The starting design was an antibody Fv modelled against the 30S ribosomal protein S17 of an unclassified Mycoplasmatales bacterium. All structures and binding effects described here came from computation rather than measurement. Residues are numbered sequentially along each chain, not by an antibody scheme.

Target sequence: MNQVFTGTVIGLKNAKTATVELVTNRLHDKYRKLIKSKKKIQAHNENHELQVGDRVIIKSSRPYSATKRFLVIEKVKSAIPRGVVE

Starting design: VH: EVQLVESGGGLVQPGGSLRLSCAASGFALRYFDMTWVRQAPGKGLEWVSYINDKGRKTYYADSVKGRFTISRDNSKNTLYLQMNSLRAEDTAVYYCARLVREGSTIVSNVWGQGTLVTVSS VL: DIQMTQSPSSLSASVGDRVTITCQASQDIGTNLNWYQQKPGKAPKLLIYDADDLETGVPSRFSGSGSGTDFTFTISSLQPEDIATYYCQQNDGGIQTFGQGTKVEIK

This is the structural model for those sequences.
């Protein structure tokens, strides 16, 4: 079973750990509109030069630690000038 | 640079066979599920086949089931499509594509440029 | 088996116009709907995933909306480079269904 996700780097505790945010849609029953559901995942970063705001692809892996069960496998090329995210 | 390149297309007679290759560069194919999508001249996109990252789960469109076989060799970073018993309606540009999860859905986020298969007498 | 029906099959509009394309699924698919752009002679390119989320690098003039069975794709101000065929698509665990496509041309 291979779980490969695209997310946004929202934190860098050290050179080997990235906090990655995954965003999904869900229907909010009361307001009958779509809202964003966010999930934070810690991923091991072996060799990528990451900044907060970078888009990355992560894969589920054997645990690197108690909380680190994903590996950063690709940095999505960013064309956003002047560091603007979005 | 992340890239997929298809090859092996050409002209073939009805009933013939071809093997398409899809070479990945700039990333390790073993991490990703893969798919084939085709497009007949002047027509829309049609899904053909899927294979998971380990090559143990495969799915086929009904139009090709029993005739086409998707496979992969992760050590060669290459995806394959073996096409047997070809018919005129199989004439199309064949794309390979890489699958990832984006939000709550699965998308094809990297595509090759396609290889043309023409089945004609 | 899920069927995806796009409307219209083609359209012609001027630069700066608002363009709207619809996609209808034969059953409730939640937000599991993606939009692809295919320029002439090129491979498809992902624009919008999960009904309304823009892929990285996609201009903000593109947007999507909808859930359940009815979905809308909008170009707020059509540009010359937006000449393409647009496809909606859902992916059920690797099994994909595409709409028939909408060809967009500039007058």
């Amino acid at each position: 079973m291979n779980q490969v996700f695209t997310g946004t780097v929202i934190g860098l505790k050290n050179a080997k750990t990235a906090t990655v945010e995954l965003v999904t849609n869900r229907l909010h029953d009361k307001y009958r509109k779509l809202i964003k559901s966010k999930k934070k995942i810690q991923a091991h970063n072996e060799n990528h030069e990451l900044q907060v705001g970078d888009r990355v692809i992560i894969k589920s892996s054997r645990p690197y630690s108690a909380t680190k069960r994903f590996l950063v496998i690709e940095k999505v090329k960013s064309a956003i000038p002047r560091g603007v995210v979005e | 640079e992340v890239q997929l390149v298809e090859s092996g297309g050409g002209l073939v007679q009805p009933g013939g066979s071809l093997r398409l290759s899809c070479a990945a560069s700039g990333f390790a194919l073993r991490y990703f599920d893969m798919t084939w999508v085709r497009q007949a001249p002047g027509k829309g996109l049609e899904w053909v086949s899927y294979i998971n990252d380990k090559g143990r789960k495969t799915y086929y469109a009904d139009s090709v089931k029993g005739r086409f076989t998707i496979s992969r060799d992760n050590s060669k970073n290459t995806l394959y499509l073996q096409m047997n018993s070809l018919r005129a309606e199989d004439t199309a540009v064949y794309y390979c594509a890489r699958l990832v999860r984006e939000g709550s859905t699965i998308v094809s986020n990297v595509w090759g440029q396609g290889t043309l298969v023409t089945v004609s007498s | 088996d899920i069927q995806m029906t796009q409307s219209p099959s083609s359209l012609s509009a001027s630069v700066g116009d608002r363009v709207t394309i619809t996609c209808q699924a034969s059953q409730d698919i939640g937000t599991n709907l993606n939009w692809y752009q295919q320029k002439p002679g090129k491979a498809p390119k992902l624009l919008i995933y999960d009904a309304d989320d823009l892929e990285t690098g996609v201009p903000s003039r593109f947007s999507g909306s909808g859930s359940g069975t009815d979905f809308t794709f909008t170009i707020s101000s059509l540009q010359p480079e937006d000449i393409a065929t647009y496809y909606c698509q859902q992916n059920d665990g690797g099994i994909q269904t595409f709409g028939q496509g909408t060809k967009v041309e500039i007058k």

The Fv sat mainly on the target's strands. In CDR-H1, heavy Y31 lay against target K59 and I73, and heavy F32 covered target V4, I57 and I73. In CDR-H3, heavy R98 paired with target E74, heavy R101 shared backbone hydrogen bonding with target T6, and heavy E102 reached target T6 and R55. Light Y49, a framework residue, also hydrogen-bonded to target R55, while light T31, D50, D52 and D53 gathered around target N25, L34 and K36. Each design was built on, and compared with, the best so far, called the working design.

When heavy Y31H was introduced, predicted binding stayed about the same. Histidine kept the packing on target K59 and I73 and exchanged a backbone hydrogen bond to target N2 for a hydrogen bond to K59, which also gained a salt bridge from heavy D53. The changes apparently balanced, and the edit was not kept.

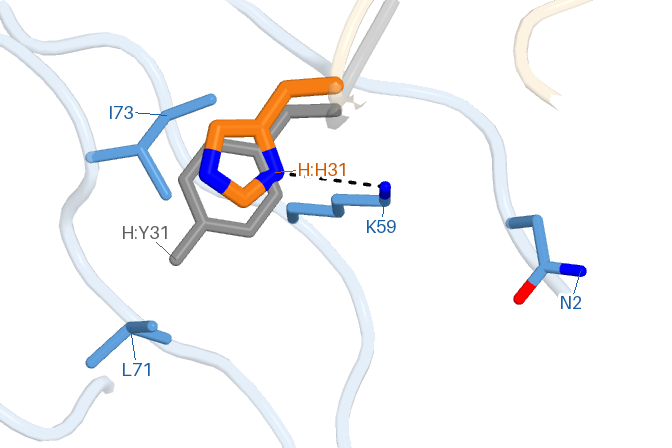
Heavy Y31H beside target N2, K59, L71 and I73, with the old side chain gray, the new one orange and target residues blue, as in all close-ups. Throughout, dashed lines are the polar contacts of just the one model drawn; only those that persist from model to model count as bonds in the text.

The next edit, heavy E102D, made little difference to predicted binding. The shorter acid still packed on target T6 and paired with target R55, but lost the hydrogen bond to T6, and heavy Y31 and D53 lost contacts with target N2. These seemed to matter little, and glutamate stayed.

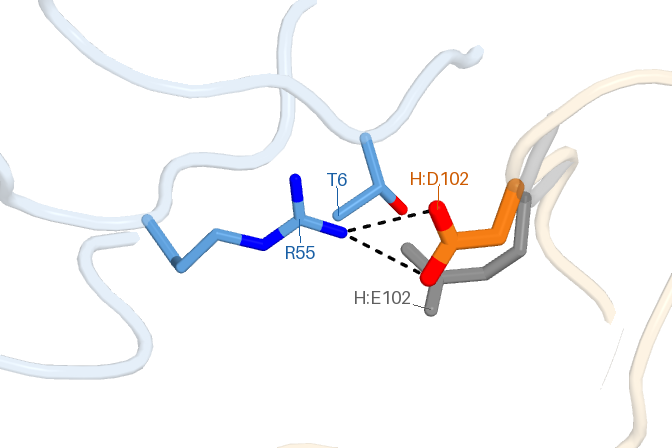
Heavy E102D with target T6 and R55.

The binder was then changed by heavy E102Y + G103L and light Y49H + D50N, and predicted binding was impaired. Heavy Y102 replaced the salt bridge to target R55 with a hydrogen bond, and heavy L103 added packing on target V23 and T24. However, light H49 no longer held R55, light N50 shifted from target N25 to K36, and light D52 lost its bond to N25. The light-chain losses may have outweighed the new packing, and the set was dropped.

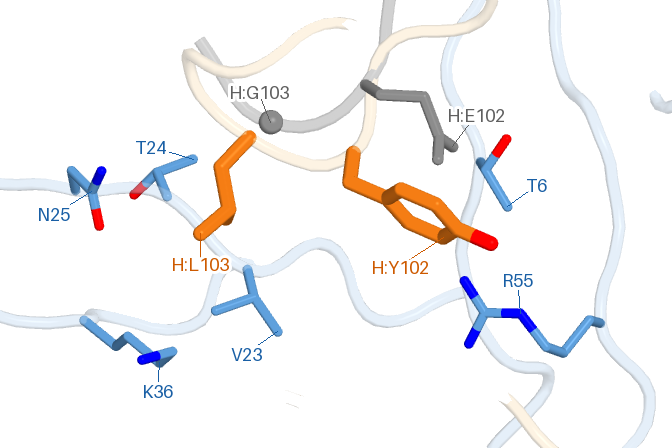
Heavy E102Y + G103L with target T6, V23, T24, N25, K36 and R55.

Carrying heavy Y31V + D33Y and light Y49E + D50S, the binder was predicted to bind far worse than the working design. It could not be placed reliably, so its new contacts were unknown. The edits removed the ring lying on target K59 and I73, added bulk near target N2, and replaced partners of target R55 and N25. None was retained.

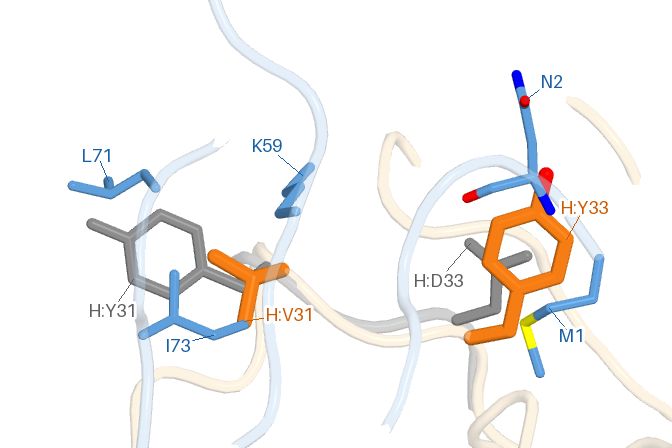
Heavy Y31V + D33Y with target M1, N2, K59, L71 and I73.

With heavy Y31D introduced, expected binding remained about level. Aspartate still packed on target K59 and I73 and formed a salt bridge with K59, while the backbone bond to target N2 and the packing of heavy D53 on N2 disappeared. The position evidently did not require a ring, but a complementary charge brought no net gain, so tyrosine remained.

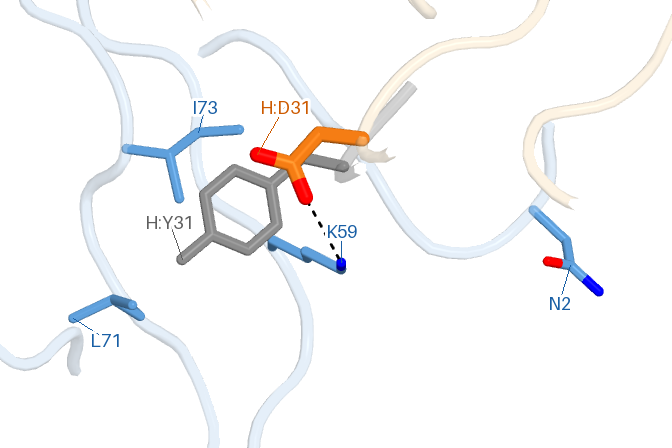
Heavy Y31D with target N2, K59, L71 and I73.

Heavy F32Q + G103W and light Y49D + T56F came next, and hurt predicted binding severely. The model settled on no dependable arrangement. Putting polar glutamine in place of the phenylalanine covering target V4, I57 and I73 was a plausible cause, but so were losing the tyrosine at target R55 and adding bulky rings at the margins. The set was discarded.

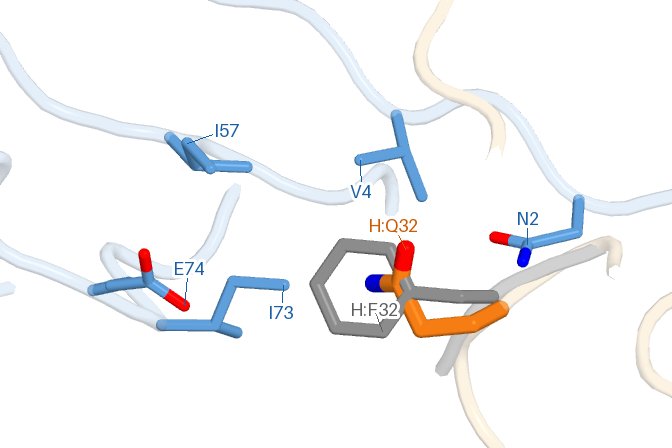
Heavy F32Q, overlaid on the working design's pose, with target N2, V4, I57, I73 and E74.

Changing the binder by heavy R98Y + R101L + S104G and light T31W led to a large predicted impairment. Its position on the target became uncertain. The edits removed the charge paired with target E74, altered the residues resting on target F5 and T24, and put a large ring where threonine had fitted against target N25 and L34. Their effects could not be separated, and none was kept.

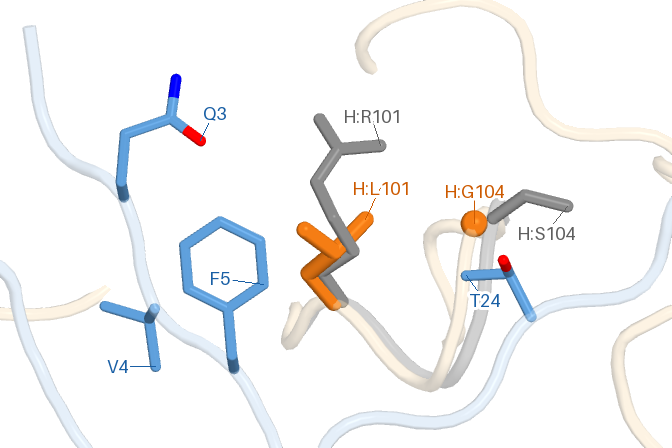
Heavy R101L + S104G, overlaid on the working design's pose, with target Q3, V4, F5 and T24.

Bearing heavy N109D and light D28N + T31S + D53S, the binder was improved in predicted binding. Light S31 kept the packing on target L34 but eased off N25, and light S67 now also touched L34. Light S53 traded a salt bridge with target K36 for a hydrogen bond. Heavy D109 only grazed target I57, and light N28 made no lasting contact. Smaller side chains may have let the light chain settle better, although no edit was isolated. This became the working design.

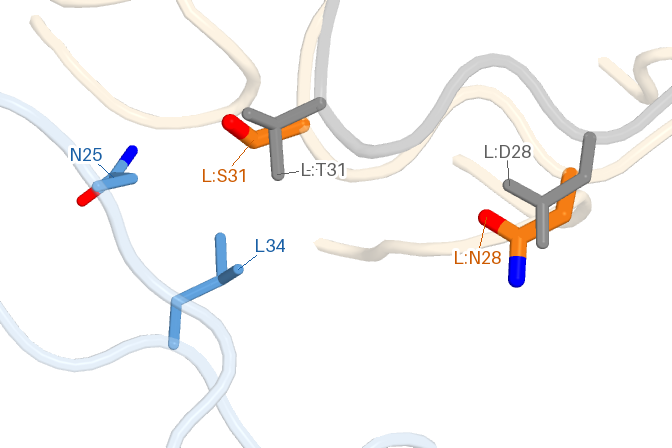
Light T31S + D28N with target N25 and L34.

When heavy L99E was introduced, computed binding hardly moved. This CDR-H3 position went from brushing target N2 to making a backbone hydrogen bond with it. The acid found no charged partner on the target, which may explain the lack of benefit, and leucine was kept.

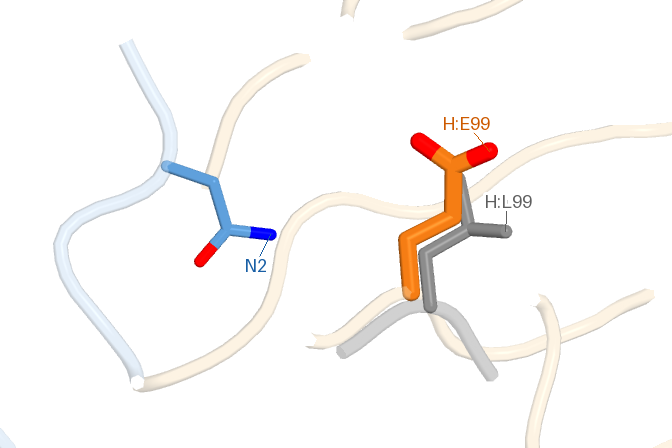
Heavy L99E with target N2.

The following edit, heavy E102N, helped predicted binding. Asparagine packed on target T6, though without glutamate's hydrogen bond there, and met target R55 through a hydrogen bond instead of a salt bridge. The contacts alone did not explain the gain. Since the similarly sized aspartate had made no difference earlier, losing the charge may have mattered, as an amide costs less to strip of water. The edit entered the working design.

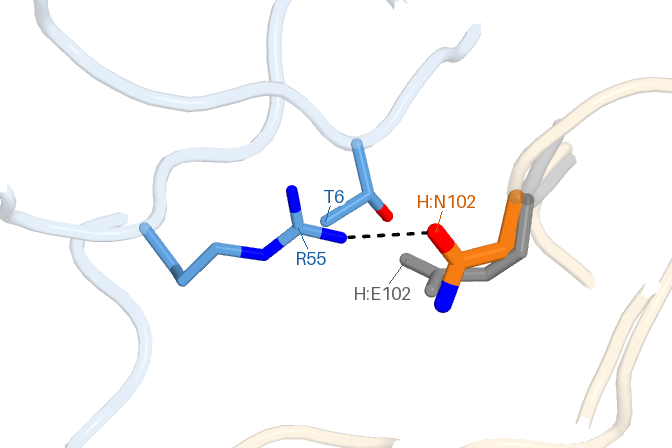
Heavy E102N with target T6 and R55.

The binder was next altered by heavy S104E and light Y49L + D50S + S53R, and a steep fall in predicted binding followed. No trustworthy complex emerged. Heavy S104, which by now bonded to the backbone of target N25, was replaced along with the light-chain partners of N25 and R55. Arginine near target K36 may also have been repelled. The edits were set aside.

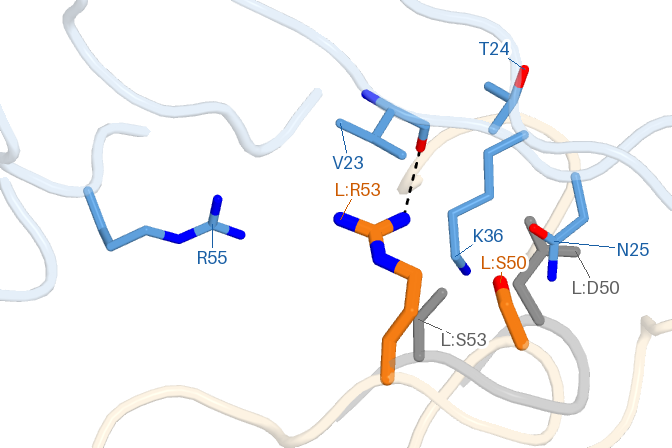
Light S53R + D50S with target V23, T24, N25, K36 and R55.

Carrying heavy Y31I + S104D and light D52W + S53Q, the binder fell far below the working design in predicted binding. Light W52 packed on target V23, N25 and K36 and still bonded to N25, while light Q53 moved to V23. This left K36 without its salt bridge and hydrogen bond. Heavy I31 lost target K59, and heavy D104 lost the backbone bond to N25. Extra packing apparently could not replace these contacts, and the set was dropped.

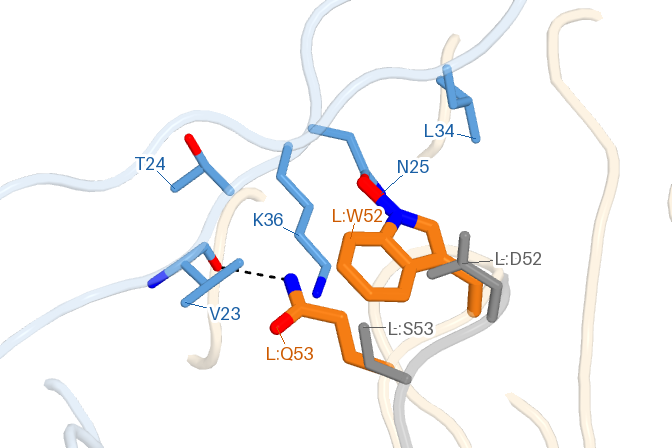
Light D52W + S53Q with target V23, T24, N25, L34 and K36.

When heavy Y31H was introduced into the current working design, predicted binding again stayed about the same. Histidine preserved the packing on target K59 and I73 and added a hydrogen bond to K59. As with aspartate, a polar link to this lysine seemed to add little, and the edit was not adopted.

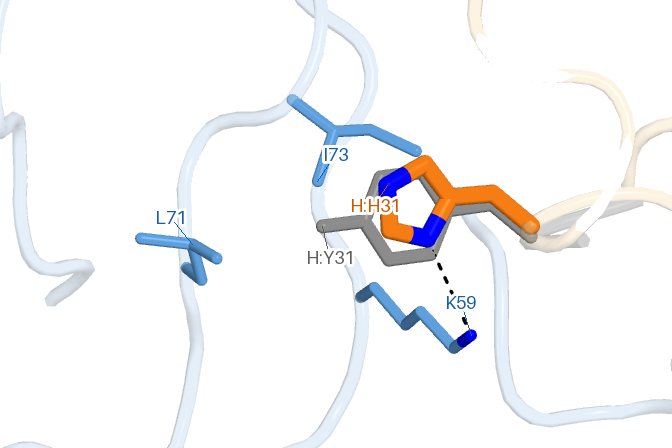
Heavy Y31H with target K59, L71 and I73.

Light S31Y + Y49F + D50M + G93F was tested next and hurt predicted binding. Light F49, lacking the hydroxyl, let go of target R55. Light Y31 and M50 left target N25 for K36, with M50 also touching V23. Light D52 lost its bond to N25, and light S31's and S67's packing on target L34 was gone. New contacts from light F93 to target M1 and heavy S104 to N25 evidently did not compensate, and the edits were not kept.

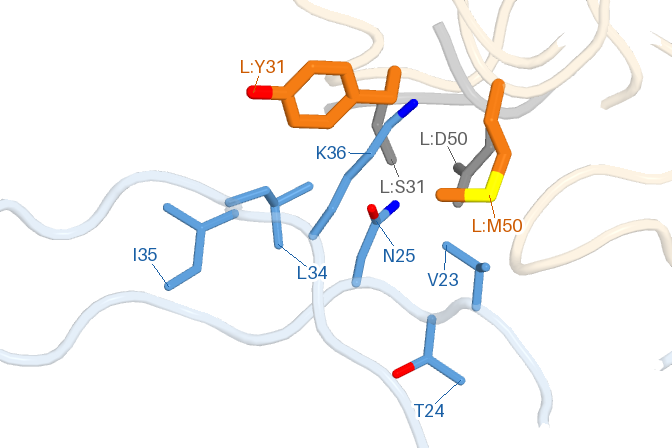
Light D50M + S31Y with target V23, T24, N25, L34, I35 and K36.

Changing the binder by heavy F32I + D33V and light Y49E + G93N produced a large impairment in predicted binding. The model could not say where this design sat. Isoleucine might cover target V4, I57 and I73 less well than a flat ring, but the partners of target N2 and R55 had changed too. The working design stood.

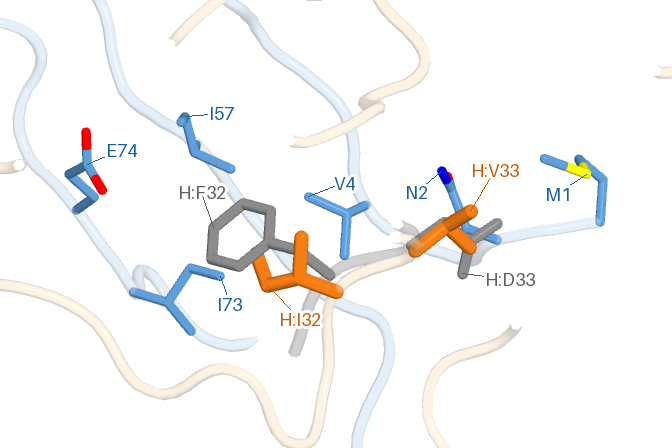
Heavy F32I + D33V, overlaid on the working design's pose, with target M1, N2, V4, I57, I73 and E74.

With heavy F32Y + R101K + S104Y and light G94P, the binder was greatly impaired in predicted binding. Heavy Y32 kept its packing and added a hydrogen bond to target E74. Heavy K101 held the backbone pairing with target V4 and T6 but lost arginine's contact with M1, which light P94 only skirted. Heavy Y104 lost the bond to target N25, and light Y49 released R55. These modest changes did not fully explain so large a drop, and the set was discarded.

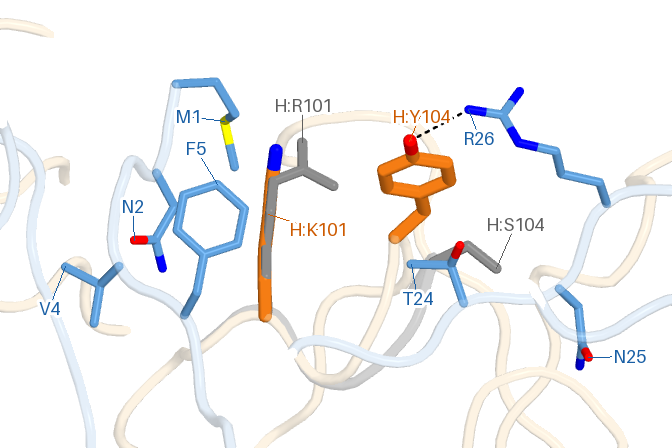
Heavy R101K + S104Y with target M1, N2, V4, F5, T24, N25 and R26.

When heavy R30Y + Y31H and light L33V + Q96A were introduced, predicted binding improved. Heavy H31 again hydrogen-bonded to target K59, which heavy Y30 only grazed. Neither edited light residue held the target, and light S53 lost its bond to target K36. Because Y31H alone had been neutral, the gain probably involved the other edits, perhaps by removing a positive charge near K59 or subtly reshaping the loops. All were carried forward.

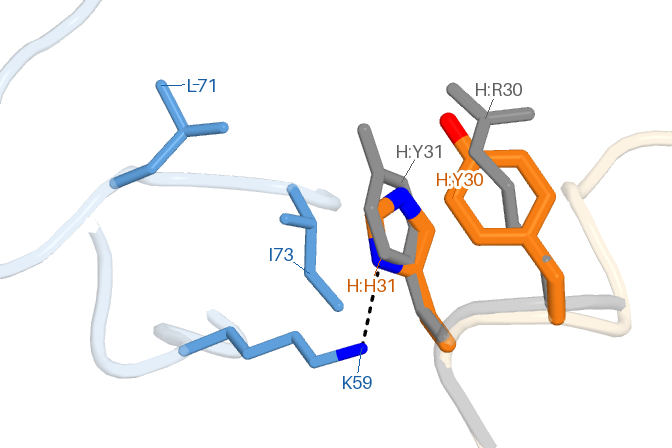
Heavy Y31H + R30Y with target K59, L71 and I73.

This design was the best overall, combining heavy R30Y + Y31H + E102N + N109D with light D28N + T31S + L33V + D53S + Q96A. It was predicted to bind far better than the start, with moderate confidence in the modelled interface.

Final design: VH: EVQLVESGGGLVQPGGSLRLSCAASGFALYHFDMTWVRQAPGKGLEWVSYINDKGRKTYYADSVKGRFTISRDNSKNTLYLQMNSLRAEDTAVYYCARLVRNGSTIVSDVWGQGTLVTVSS VL: DIQMTQSPSSLSASVGDRVTITCQASQNIGSNVNWYQQKPGKAPKLLIYDADSLETGVPSRFSGSGSGTDFTFTISSLQPEDIATYYCQQNDGGIATFGQGTKVEIK

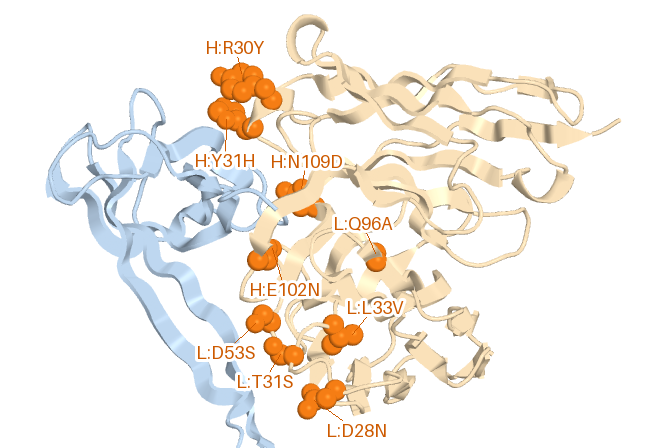
The final complex, with the target pale blue, the binder pale orange and side chains differing from the start as orange spheres.

Taken together, the predictions favored phenylalanine at heavy 32 and valine at heavy 100 over the target's hydrophobic patch around V4 and I57. They also favored arginine at heavy 98 opposite target E74, and heavy R101 running along the backbone of target V4 and T6. Heavy 102 did best with a small neutral amide, which in the final model hydrogen-bonded to target T6. Heavy 31 accepted tyrosine, histidine or aspartate, each packing on target K59 and I73.

On the light chain, the favored designs kept the Y49 hydroxyl for target R55, aspartates at 50 and 52 for target N25 and K36, and a small residue at 31 against target L34. The predictions argued against trading this polar network for bulky hydrophobic packing, and against replacing heavy F32, heavy S104 or light Y49. Those cautions came from combined edits, so they marked positions worth preserving without establishing the cost of any one substitution.